A minibinder against a Mesorhizobium HicB-like antitoxin

The target was a HicB-like antitoxin domain-containing protein from an unclassified Mesorhizobium, or possibly one domain of it: MRQYVGLIHKDEASDFGVSFPDFPGVVTAGKNLGESLELAEDALTFHVEGMIEDGQAIPSPTSIECIEADPNHGHQTAIFVRVKID

The starting design was a minibinder of 72 residues: SRRLYEYDEEELEELFRRDPEAMLAFLEWVAEQMDIDRVRRLAERVARGEELSPKAIRRIARFASRQLRRLR

Folding the sequences together gives this model.
């Protein structure tokens, strides 16, 4: 079980989006915060399982300290998303 | 005429194995809502008639059961 940082995006119109600095090809959205957290875990798990099946290397989690220090990411709310790797 | 959200995970796995069009419809539904590169690529593979491995189908069915639960 690993934990990766997800970054929450909220815009005026809508949905709570979640992106993953360690997985640029995964961006999810939900109608509210609780739904967004569930979708983020499900989507990331699905993506990582596919990477493993394809023989792709799974990146090590970037620390929240490093992500918060990045001026491009440091103002967004961060969450930890668990992924079962197996 | 049974809706996809009425299936449990095991039923979805069996459905997707026997009916790739149902699996494609699910993948396209996800691709319209979320930007997940792997979902888009899987949809393209199924649309061109590629048979996915049993492991991949189980993975998609598990994902589908979780995604569709919210519609019940």
């Amino acid at each position: 079980m690993r934990q990766y940082v997800g970054l929450i995006h909220k815009d005026e119109a809508s949905d709570f989006g979640v992106s993953f600095p360690d997985f640029p090809g995964v961006v999810t959205a939900g109608k509210n915060l609780g739904e967004s957290l569930e979708l983020a875990e499900d989507a990331l798990t699905f993506h990582v399982e596919g990477m493993i099946e394809d023989g792709q290397a799974i990146p090590s989690p970037t620390s929240i300290e490093c992500i918060e220090a990045d001026p491009n990411h440091g103002h967004q709310t961060a969450i930890f998303v668990r992924v079962k790797i197996d | 005429s049974r809706r996809l959200y009425e299936y449990d995970e095991e039923e979805l796995e069996e459905l997707f194995r026997r009916d790739p069009e149902a699996m494609l419809a699910f993948l396209e539904w996800v691709a319209e809502q979320m930007d997940i590169d792997r979902v888009r690529r899987l949809a393209e593979r199924v649309a061109r008639g590629e048979e996915l491995s049993p492991k991949a189908i189980r993975r998609i069915a598990r994902f589908a059961s979780r995604q569709l639960r919210r519609l019940r």

The site combined a target strand, Val26 to Ala29, with a helical face on which Leu39, Ala43, Phe46, His47 and Gly50 lay among acidic residues, including Asp42, Glu49, Glu53 and Asp54. The binder's residues 34 to 37 ran beside the strand, making backbone hydrogen bonds to target Val27 and Gly25, while its third and fourth helices covered the helical face. All structures and effects described here come from computational predictions of the interface, and none was measured.

The first step, p.Val39Asn in the binder's third helix, was predicted to bind worse. Both side chains touched target Phe46, but a polar amide is probably a poorer partner for that ring. Binder Leu42 also lost its contact with Phe46, and binder Arg38 no longer lay against target His47. The starting design remained the incumbent, the best so far and the basis for the next step.

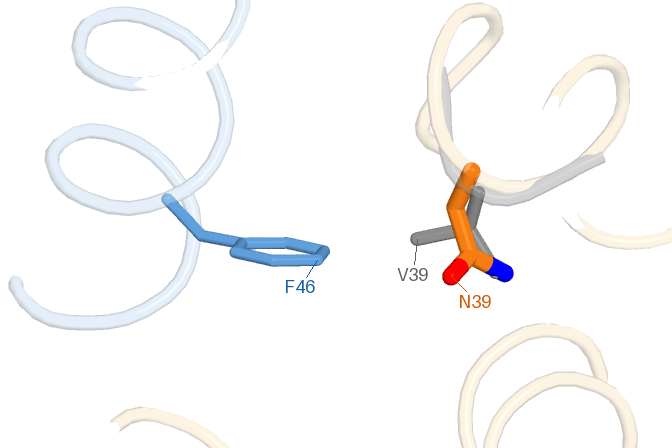
The p.Val39Asn substitution, with the old side chain in gray, the new one in orange and target Phe46 in blue. Dashes in these pictures mark polar contacts in a single prediction; the text follows the consensus of the predictions, so the two can differ.

Pairing p.Leu42Ile in the third helix with p.Arg59Asn in the fourth left predicted binding about the same, and neither was kept. Isoleucine only grazed target Phe46. Asparagine still reached target Glu49 but gave up the arginine's contacts with Phe46 and Gly50 and its salt bridge to Glu53. The contacts do not explain why these losses cost so little.

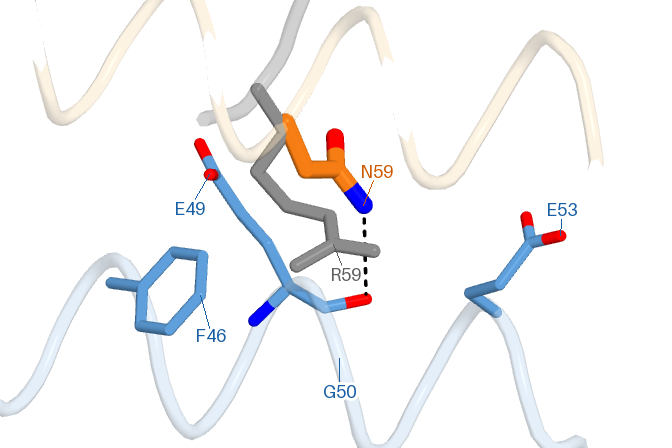
The p.Arg59Asn substitution beside target Phe46, Glu49, Gly50 and Glu53.

In the binder's loop, p.Ile36Met was expected neither to help nor to hurt. Methionine met target Ala43 as isoleucine had, one sizeable hydrophobic side chain apparently standing in for another. The incumbent kept Ile36.

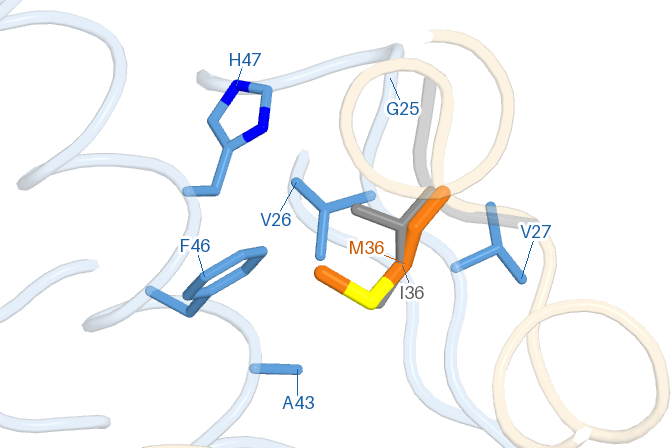
The p.Ile36Met substitution among target Gly25 to Val27, Ala43, Phe46 and His47.

Next, p.Arg38Val in the third helix brought a large predicted gain. Arginine had stretched across target His47, Gly50 and Met51 to bond with Asp54 and Gln56. Valine instead nestled against Phe46, His47 and Gly50, while binder Arg41 took over the salt bridge to Asp54 and the hydrogen bond to Gln56. Binder Ile36 also reached His47. The likely benefit was a division of labour, with a compact hydrophobic residue covering the helix surface and a neighbour supplying the charge. This design became the incumbent.

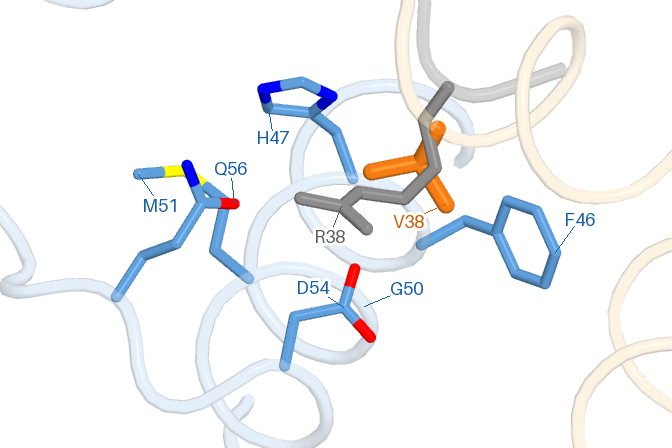
The p.Arg38Val substitution with target Phe46, His47, Gly50, Met51, Asp54 and Gln56.

With p.Arg45Tyr in the third helix and p.Ala56Ile in the fourth, the design was predicted to bind far worse, and both were dropped. Arg45 had just brushed target Asp54, whereas tyrosine found no stable partner. Isoleucine pressed against target Glu53, which alanine had scarcely reached. Binder Arg41 lost its bond to target Gln56, and binder Phe63 left target Ala43. Either the lost positive charge or the added bulk could have been responsible.

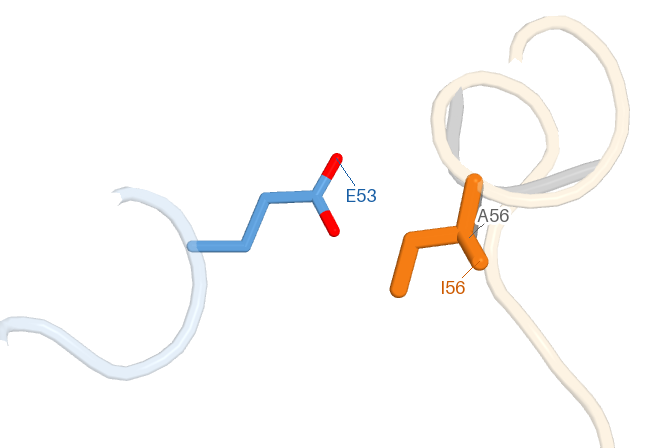
The p.Ala56Ile substitution next to target Glu53.

Further along the fourth helix, p.Arg66Lys made no appreciable difference to predicted binding and was not retained. Lysine preserved both the close contact and the salt bridge with target Asp42, suggesting that either positive side chain would serve.

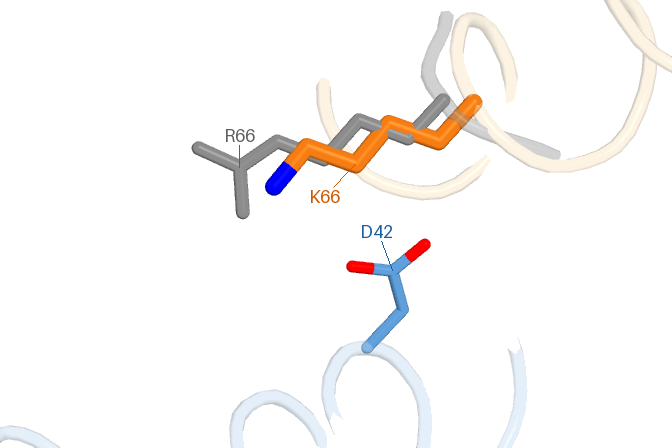
The p.Arg66Lys substitution opposite target Asp42.

The same exchange two turns earlier, p.Arg59Lys, was expected to hurt. In the incumbent, arginine lay along target Glu49 and formed salt bridges with both Glu49 and Glu53, whereas lysine engaged only Glu53. The broader guanidinium group seemed better able to span the two acids, and Arg59 stayed.

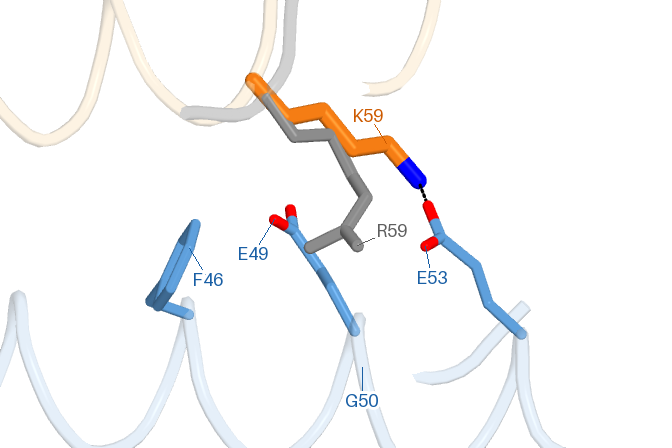
The p.Arg59Lys substitution with target Phe46, Glu49, Gly50 and Glu53.

Back in the loop, p.Asp35Thr gave a predicted gain and was carried forward. The backbone hydrogen bond to target Val27 persisted, and threonine added packing against Gly25 and Val27. Its branched side chain favours an extended backbone, and removing a negative charge may also have suited this acidic target. The gain came even though binder Met34 lost touch with target Leu39, and binder Phe63 with target Ala43.

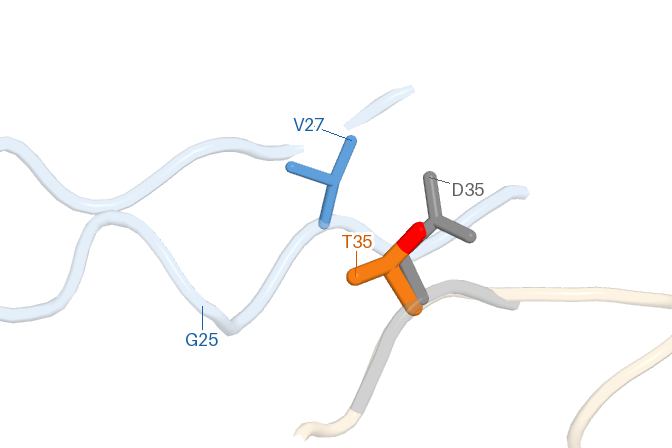
The p.Asp35Thr substitution alongside target Gly25 and Val27.

The following step, p.Phe63Met in the fourth helix, produced a large predicted loss and was discarded. Phenylalanine had rested against target Asp42 and Phe46, but with methionine the binder could no longer be placed reliably on the target. A flexible chain was apparently no replacement for the flat, rigid ring.

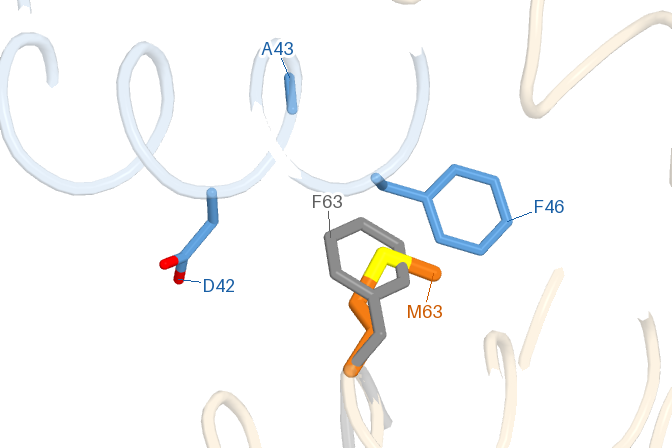
The p.Phe63Met substitution near target Asp42, Ala43 and Phe46.

Combining p.Phe63Met with p.Gln67Lys was also predicted to bind far worse than the incumbent. Gln67, a turn further along the helix, had only skimmed target Leu39 and Asp42. A lysine there did not make up for the missing ring, and the binding arrangement remained uncertain.

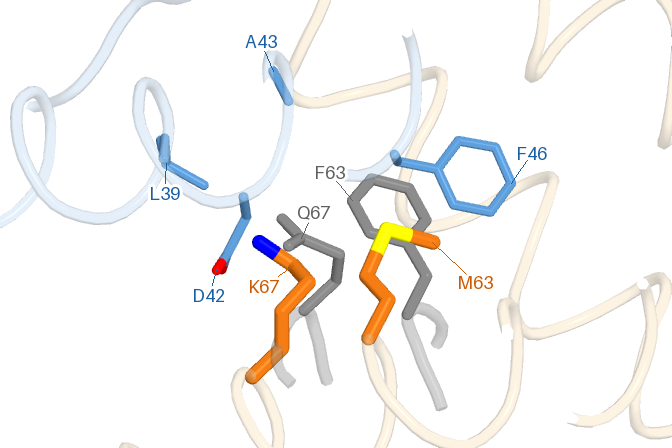
The p.Phe63Met and p.Gln67Lys substitutions with target Leu39, Asp42, Ala43 and Phe46.

Together, p.Ala56Glu and p.Phe63Ile were expected to hurt badly, and they yielded no trustworthy complex. Glutamate might have been repelled by nearby target Glu53, and isoleucine removed an aromatic partner of target Phe46. The two effects could not be separated, and the incumbent stood.

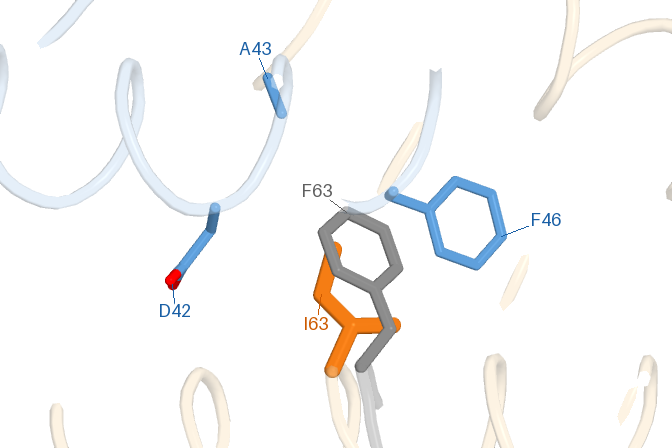
The p.Phe63Ile substitution near target Asp42, Ala43 and Phe46.

Shortening a loop side chain with p.Ile36Ala caused a large predicted loss. Isoleucine had reached target Ala43 and His47, whereas alanine offered only a backbone hydrogen bond to Gly25. Binder Met34 now touched Ala43, but binder Thr35 and Asp37 lost packing against target Val27 and Gly25 respectively, and binder Val38 lost a backbone hydrogen bond to His47. Ile36 was retained, its bulk probably anchoring this whole stretch.

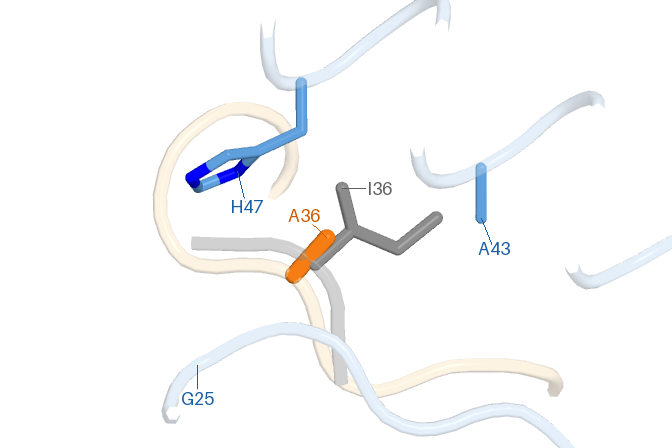
The p.Ile36Ala substitution with target Gly25, Ala43 and His47.

When p.Ile36Ala was joined by p.Phe63Val, the design was again predicted to bind far worse and was set aside. The pair trimmed the side chains facing target Ala43 and His47 on one side and Asp42 and Phe46 on the other. The modelled complex was too uncertain for new contacts to be read.

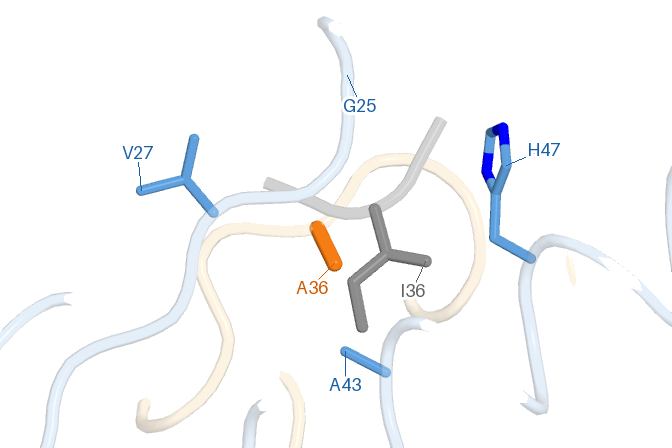
The p.Ile36Ala substitution among target Gly25, Val27, Ala43 and His47.

In the fourth helix, p.Ile60Val was predicted to be roughly neutral. Valine still reached target Phe46, so the extra carbon of isoleucine seemed dispensable, though the incumbent was left unchanged.

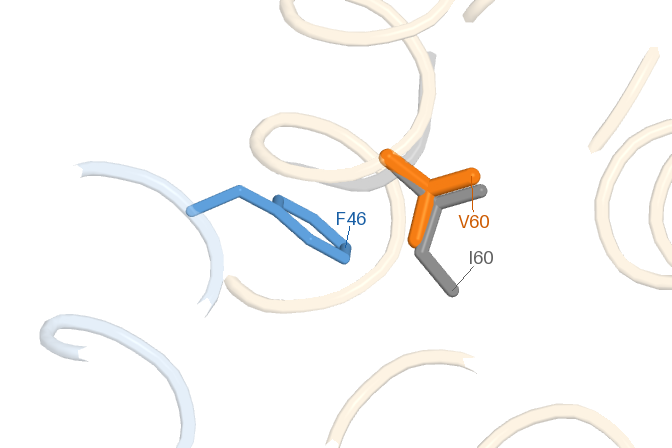
The p.Ile60Val substitution beside target Phe46.

For p.Arg41Met in the third helix, the result was a predicted loss. Methionine made only glancing contact with target Asp54 and could replace neither the salt bridge to it nor the hydrogen bond to Gln56. Binder Val38 also lost its backbone bond to target His47. Arg41 stayed, its charged tip apparently worth more than a long chain alone.

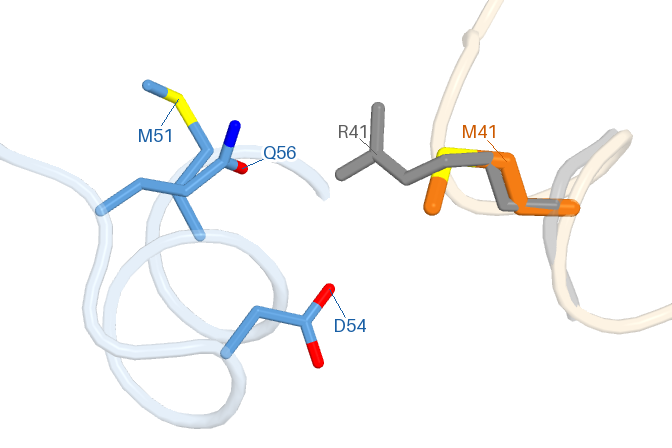
The p.Arg41Met substitution with target Met51, Asp54 and Gln56.

The combination of p.Arg41Phe and p.Arg59Lys was expected to hurt greatly and was not adopted. Phenylalanine made no lasting contact in place of the bonds to target Asp54 and Gln56, and lysine held target Glu53 but not Glu49. Replacing either arginine alone had been unfavourable, so both substitutions plausibly contributed.

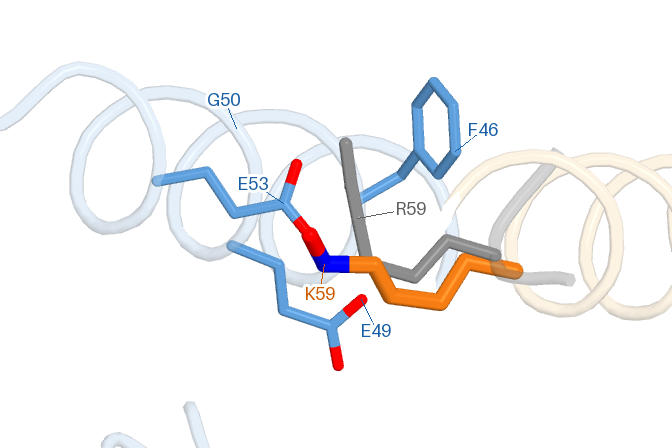
The p.Arg59Lys substitution facing target Phe46, Glu49, Gly50 and Glu53.

With p.Met34Trp in the loop and p.Phe63Tyr in the fourth helix, the design was predicted to bind better and became the incumbent. Tryptophan kept methionine's contact with target Thr28, extended to Leu39 and hydrogen-bonded to the backbone of Ala29. Tyrosine preserved the ring contacts with target Asp42 and Phe46. Elsewhere, binder Arg59 settled against target Glu53, and binder Ile36 drew away from target His47. The new contacts made tryptophan a plausible source of the gain, but neither substitution was tested alone.

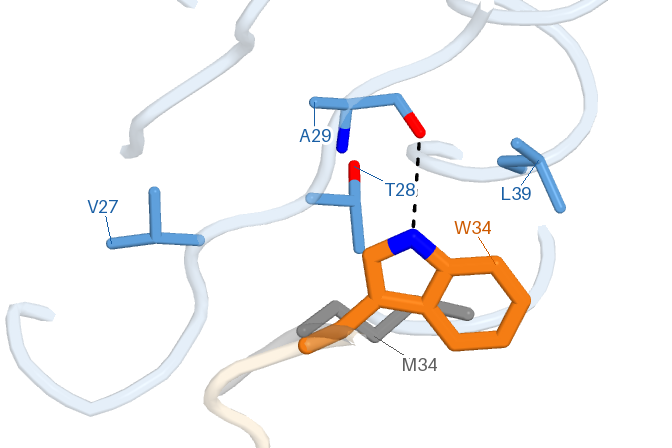
The p.Met34Trp substitution with target Val27, Thr28, Ala29 and Leu39.

The best design overall carried p.Met34Trp, p.Asp35Thr, p.Arg38Val and p.Phe63Tyr, and was predicted to bind far better than the start: SRRLYEYDEEELEELFRRDPEAMLAFLEWVAEQWTIDVVRRLAERVARGEELSPKAIRRIARYASRQLRRLR

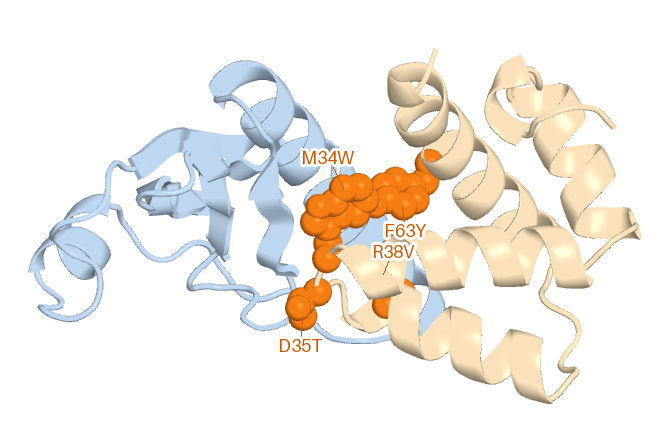
The final complex, with the target in pale blue, the binder in pale orange and the side chains that differ from the start as orange spheres.

The predictions favoured a binder that surrounded target Phe46 with hydrophobic side chains: a compact one at position 38, a nonpolar one at 39 and an aromatic ring at 63, with some latitude at 42 and 60. Along the target strand, they favoured backbone pairing supported by threonine at 35 and a substantial hydrophobic residue, isoleucine or methionine, at 36. Tryptophan at 34 was favoured in company with tyrosine at 63.

Around that core, the predictions favoured positive charge, with binder Arg41 facing target Asp54 and Gln56, binder Arg59 facing target Glu49 and Glu53, and arginine or lysine at 66 facing target Asp42. They argued against losing the ring at 63, shrinking 36 to alanine, putting asparagine at 39, making 41 hydrophobic or combining Tyr45 with Ile56. At 59 they disfavoured lysine, although asparagine was tolerated alongside p.Leu42Ile in the starting design, so the preference for arginine there was not absolute.